# Fitting a minibinder to X325

The surface covered by this binder combines strands bearing glutamines and hydrophobic side chains, tyrosines that offer broad rings to lean on, and an extended stretch near the C-terminus. It belongs to the lytic polysaccharide monooxygenase-like protein X325 from Hypocrea jecorina.

Target sequence: HTVMVYPGWRGNNLITNETFPYGMQWMYPCGGMGTSRNRTYWPTTGGAVSFQPGWFRGHLQAQLQINLGYGTDGPDGGPPNMSNIMVKPFMLLGPTNNPYPGTVCLPQVPLPAGANVSAGDRATIQVVEQAQHGASLYSCVDIIFAEPGDPRIPIVNETNCFNSTQFGFAQIYTVTTQEPSLDVI

The binder has 85 residues and meets this surface mainly through three strands and their loops.

Starting design: QDILNKFSDDDYRFIRDSLKKWVKEERGITRFEFWAAPFRNPQNPQLNLFVRAGDDIFMLTLIQAFIDITAERVVELFQKAIAQQ

The two are predicted to dock like this:
Amino acid sequence: HTVMVYPGWRGNNLITNETFPYGMQWMYPCGGMGTSRNRTYWPTTGGAVSFQPGWFRGHLQAQLQINLGYGTDGPDGGPPNMSNIMVKPFMLLGPTNNPYPGTVCLPQVPLPAGANVSAGDRATIQVVEQAQHGASLYSCVDIIFAEPGDPRIPIVNETNCFNSTQFGFAQIYTVTTQEPSLDVI
Amino acid sequence: QDILNKFSDDDYRFIRDSLKKWVKEERGITRFEFWAAPFRNPQNPQLNLFVRAGDDIFMLTLIQAFIDITAERVVELFQKAIAQQ
């Protein structure tokens, strides 16, 4: 399970006594959470994204990726899709036999390739965790872009953006189905 | 048929066992893991398949256009990618 810390989150979508049988993070695109009434300001040049990936017992690794959805023309005033990659899939390595989450922070997440955003534009950041047990888990934050240095952008600090020492990071090699020989047949 | 439900448990076993054997016999690598995870985007469902061979991790993403892909072809694609390392 994953919850976003910076720049925010749509809300608590972990299953608890209070959210049972609802609040399940496997519901695409944002773990069953509707679009936030209050959006968080985030830089037009990219910025920090931090989250706390939850551990199920016996799971030592998960694939992570971060996507962006533009605009509000989609369901519930959110984006129509989450198809714009900000962080390509990478592997999070964490030695844990207990379910206590640590914190991961990427201090400068770039905009998707070819992005053309202006201050005031609305978007949604999606963190996807694909755990070794085969579940895909989704957590989102709704943002408004702002110029770097805008005082409305939440301050990034060691409380909301740090990497717990138990985590390691590894790149993932993409297996292509678009080898020239595949495309010719 | 939905790409997320393309492979049976037998298909997954075939992929895992074939790659595990090949990686050991052809590359001398004994650390091997295989898993699959659905990415449930209703506009573009993706079945993500992962292989760990030694210290390297490989990911194959199957979209709906690949609904006719065979388990044998999946093995070949991973073998090619691993051999290129």

Each step changes the best design so far, called the reference. All structures and outcomes come from computation, and none has been measured experimentally.

## Step 1: E33Q/F39K/M59N

Does E33Q/F39K/M59N help or hurt?

Result: Neither, by prediction. The binder's Phe39 lies against the target's Tyr28, Val128 and Tyr138, whereas Lys39 turns to Gln130 and hydrogen-bonds to Gln65. Binder Asn59 trades hydrophobic contacts for a bond to target Gln63, and Gln33 loses the bond to target Gln132. Gains and losses may cancel, and the starting design remains the reference.

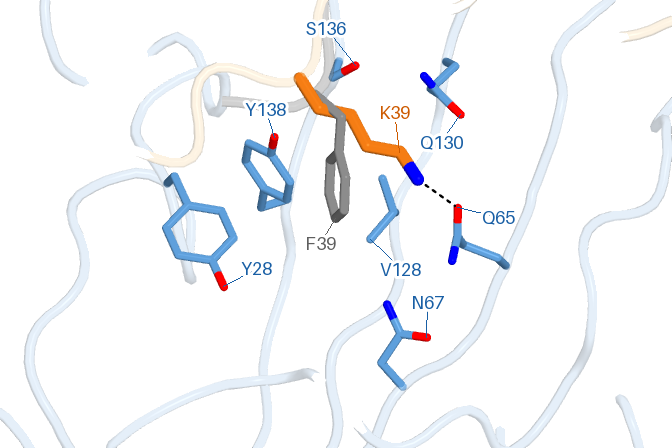
F39K, with the old side chain in gray, the new one in orange, and target residues including Tyr28, Gln65 and Gln130 in blue. Dashes in these pictures mark polar contacts in a single prediction; the text follows the consensus of the predictions, so the two can differ.

## Step 2: E33Q/F39T/F58I

What does E33Q/F39T/F58I do to affinity?

Result: It sharply lowers predicted affinity. No reliable bound arrangement emerges, so there are no new contacts to read. Removing the binder's Phe39 and Phe58, which both rest on target tyrosines, may cost too much at once. The reference stays.

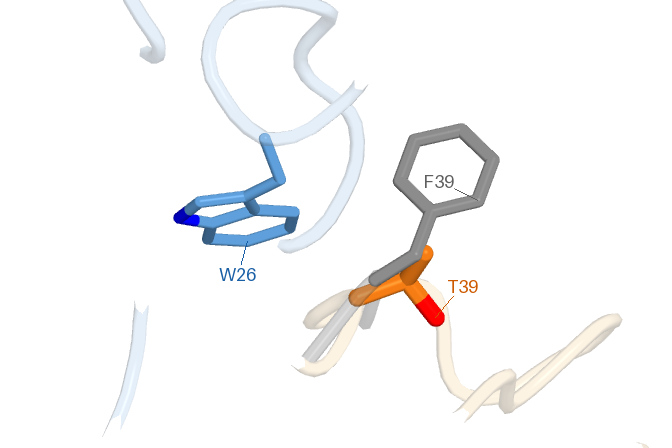
F39T with target Trp26, the old binder overlaid on the new pose.

## Step 3: N41D/I57W

Does N41D/I57W outperform the reference at binding?

Result: Yes, by a large predicted margin. In the binder's third strand, the Ile57 side chain reaches only target Met91. Trp57 also covers Leu93, Ala170 and Ile172 and hydrogen-bonds to Gln61, a good use of a broad ring carrying an NH group. Binder Asp41 meets target Tyr28 just as asparagine does, so tryptophan is the likelier cause. Both changes carry forward.

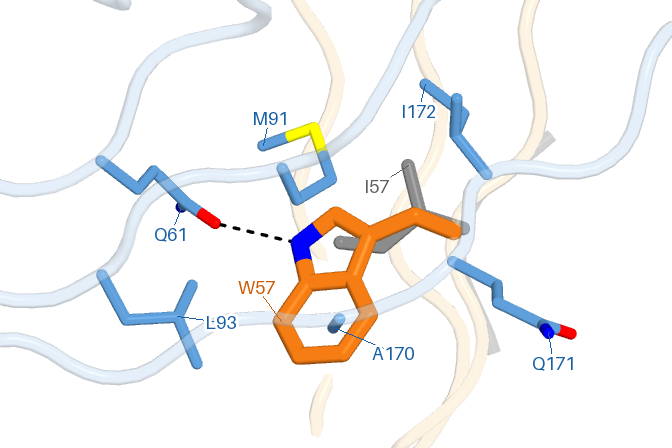
I57W among target Gln61, Met91, Leu93, Ala170 and Ile172.

## Step 4: W57I/F66D

Is W57I/F66D an upgrade or a downgrade for binding?

Result: A large predicted downgrade. Binder Ile57 keeps its backbone pairing with target Tyr173, but its side chain retreats to Met91 alone. Binder Asp66 gains a hydrogen bond to target Thr177, apparently too little to compensate for uncovering the hydrophobic patch. Neither change is kept.

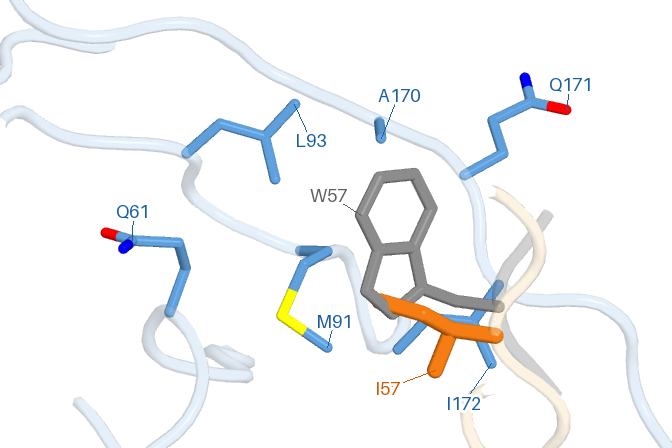
W57I beside target Met91, Leu93 and Ile172.

## Step 5: F39M/Q43F/Q85Y

Would F39M/Q43F/Q85Y bind any differently from the reference?

Result: Yes, slightly more weakly in the model. Binder Met39 keeps phenylalanine's partners, and Phe43 only grazes target Pro80, as glutamine does. Binder Tyr85 stays against target Tyr173 but lacks Gln85's hydrogen bond, a possible source of the small loss. The reference holds.

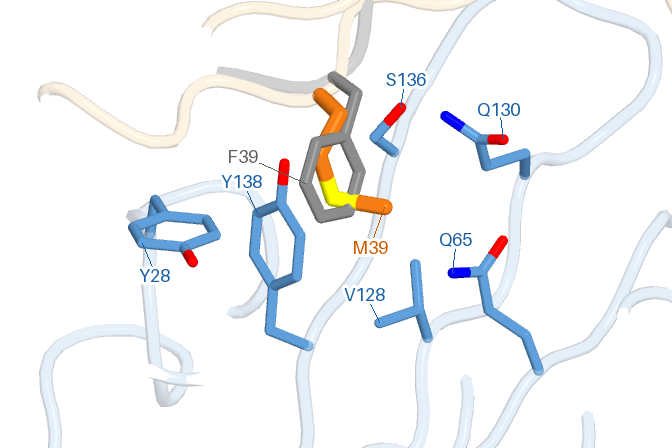
F39M with target Tyr28, Val128 and Tyr138.

## Step 6: E33D/P38K/F39H

Does E33D/P38K/F39H help or hurt?

Result: It helps predicted binding. Unlike proline, binder Lys38 has a backbone NH, and its main chain pairs with those of target Gly134 and Ser136. Binder His39 gives up target Val128 but keeps Tyr28 and Tyr138, adding a hydrogen bond to the latter. The shorter Asp33 holds target Gln61 and releases Gln132. All three changes carry forward, with their separate contributions unresolved.

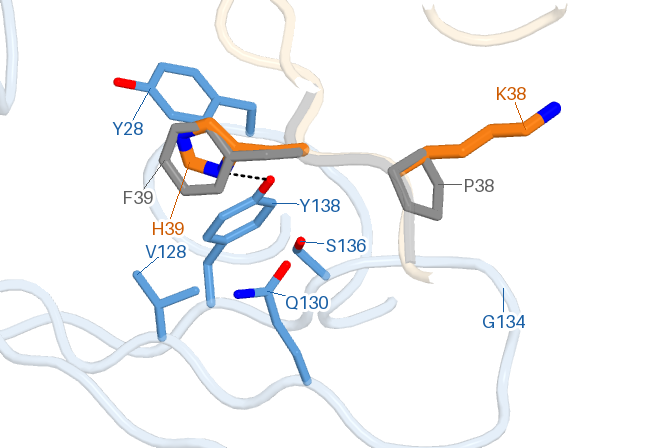
F39H and P38K with target Tyr28, Gly134, Ser136 and Tyr138.

## Step 7: W35V/H39Q/F66Q

What does W35V/H39Q/F66Q do to affinity?

Result: It greatly lowers computed affinity. Binder Trp35 spans the target's Gln61, Met91, Ala131 and Gln132 and bonds to the Gln130 backbone. The small Val35 only skims the surface, as does Gln39, and Lys38 loses its main-chain pairing. Binder Gln66 still meets target Thr177, so a loosened first strand is the likely problem. The changes are dropped.

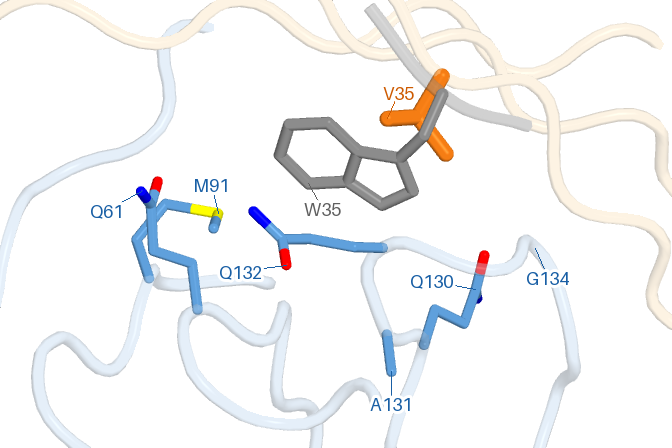
W35V facing target Gln61, Met91, Ala131 and Gln132.

## Step 8: H39E/R40K/R73E

Does H39E/R40K/R73E outperform the reference?

Result: No, it is predicted to underperform. Binder Glu39 holds target Tyr138 but loses Tyr28, while Lys40 preserves the backbone bond to Tyr138. Reversing the charge of binder Arg73 removes its salt bridge to target Glu179, and the main-chain pairing of binder Lys38 disappears too. Any of these losses could contribute, and the reference stands.

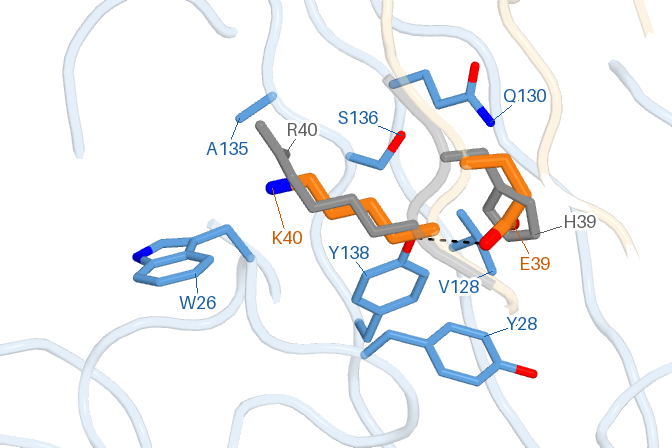
H39E and R40K near target Tyr28, Ser136 and Tyr138.

## Step 9: K38P/H39F/D41N

Is K38P/H39F/D41N an upgrade or a downgrade?

Result: Neither; the prediction is a sideways move. Restoring these starting residues costs hydrogen bonds at each position, but binder Phe39 adds contact with target Val128 and Ile185. Hydrophobic contact may offset the polar losses, which suggests that Lys38's pairing is optional. The reference is unchanged.

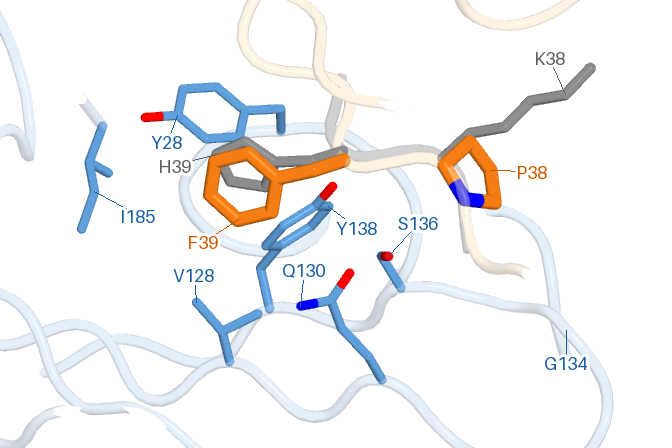
H39F and K38P with target Tyr28, Val128, Ser136, Tyr138 and Ile185.

## Step 10: K38P/H39Y/D41N

Would K38P/H39Y/D41N bind any differently?

Result: No, modelled binding is essentially the same. Binder Pro38 and Asn41 again shed hydrogen bonds, while Tyr39 settles against target Tyr28, Val128 and Tyr138. This site seems to accept tyrosine about as readily as phenylalanine. The reference stays.

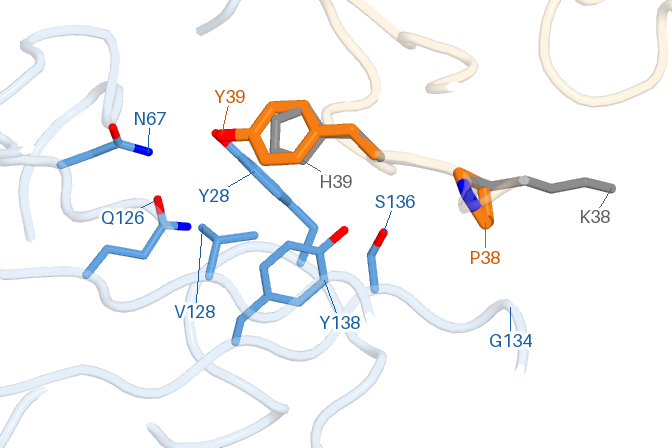
H39Y and K38P with target Tyr28, Val128, Ser136 and Tyr138.

## Step 11: D2S/K20R/F66D

Does D2S/K20R/F66D help or hurt?

Result: It helps slightly, by prediction. Binder Asp66 stays against target Thr177 and adds a hydrogen bond, something a phenyl ring cannot offer. Binder positions 2 and 20 have no lasting target contact before or after, making Asp66 the plausible but unproven contributor. All three changes join the reference.

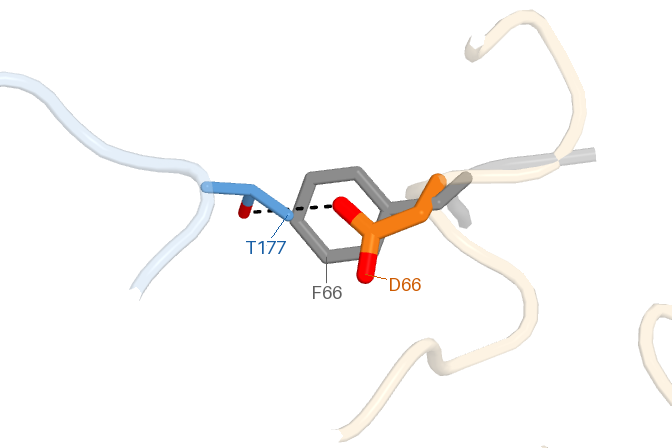
F66D next to target Thr177.

## Step 12: K38P/W57I/D66H

What does K38P/W57I/D66H do to affinity?

Result: Expected affinity falls steeply. Binder Ile57 again gives up target Gln61, Leu93, Ala170 and Ile172. Binder Pro38 loses the main-chain pairing, and His66 the bond to target Thr177. Since proline is tolerated in steps 9 and 10, and W57I also features in step 4's drop, losing tryptophan is the leading explanation. Nothing carries forward.

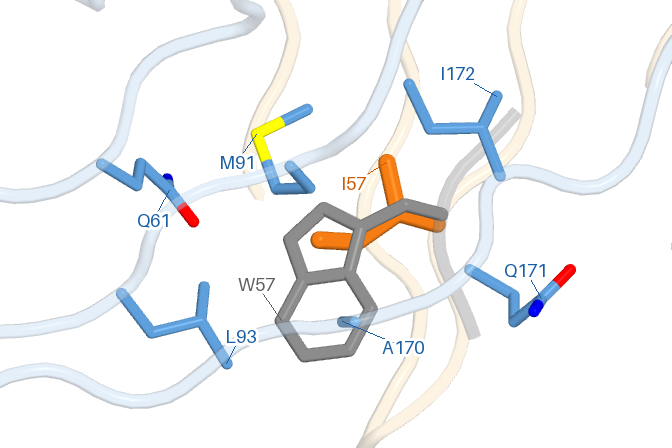
W57I with target Gln61, Met91, Leu93, Ala170 and Ile172.

## Step 13: A65K/D66E/R73E

Does A65K/D66E/R73E outperform the reference?

Result: No, they are predicted to perform alike. Binder Glu66 preserves the bond to target Thr177, and position 65 still has no steady partner. Binder Glu73 forfeits the salt bridge to target Glu179, hinting that step 8's decline arises mainly elsewhere. The reference holds.

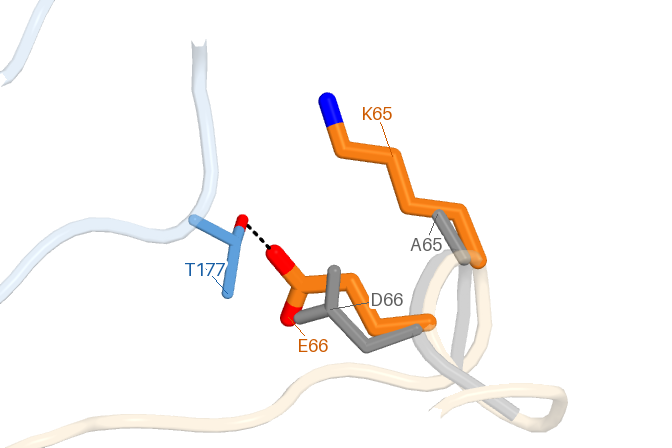
D66E and A65K with target Thr177.

## Step 14: D33H/R52N/T61D

Is D33H/R52N/T61D an upgrade or a downgrade?

Result: Neither; computed binding stays about level. Binder His33 takes over aspartate's bond to target Gln61. Binder positions 52 and 61 only brush the target's Gln61 and Val175, respectively, before and after, which probably explains their tolerance. The reference is retained.

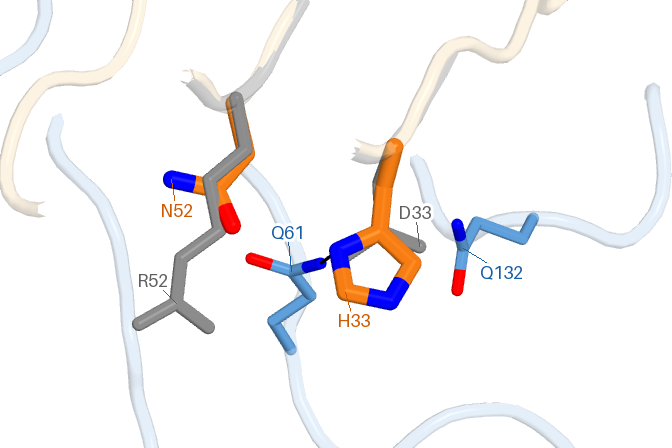
D33H and R52N near target Gln61 and Gln132.

## The resulting design

The best design comes from step 11. It carries D2S/K20R/E33D/P38K/F39H/N41D/I57W/F66D and is predicted to bind far better than the start, with a confidently modelled interface.

Final sequence: QSILNKFSDDDYRFIRDSLRKWVKEERGITRFDFWAAKHRDPQNPQLNLFVRAGDDWFMLTLIQADIDITAERVVELFQKAIAQQ

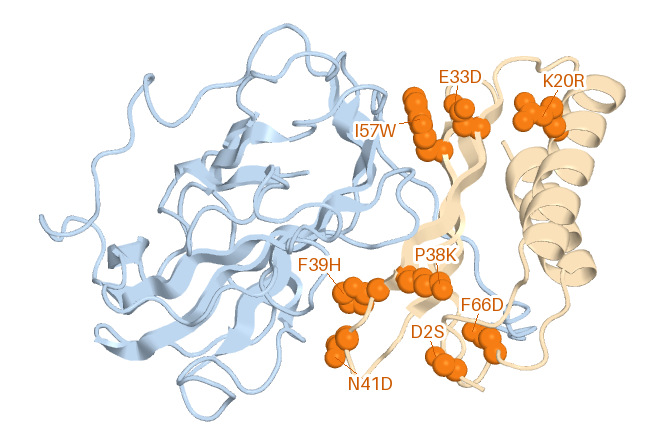
The final complex, with the target in pale blue, the binder in pale orange, and side chains that differ from the start as orange spheres.

## What X325 wants from a binder

The predictions favor tryptophans at binder positions 35 and 57, where large rings cover the surface around target Met91 and also donate hydrogen bonds. Alongside them, the backbone of binder residues 57 and 59 pairs with target Tyr173 and Val175.

At binder position 39, histidine, phenylalanine and tyrosine all suit the target's Tyr28 and Tyr138, though lysine finds other partners in one neutral combination. Position 33 accepts several polar side chains that bond to target Gln61. An acidic residue at 66, bonded to target Thr177, may add a little.

The predictions argue against shrinking either tryptophan or removing the rings at 39 and 58 together. Each warning rests on combined changes, but the pattern suggests that broad aromatic contact matters more here than any single hydrogen bond or salt bridge.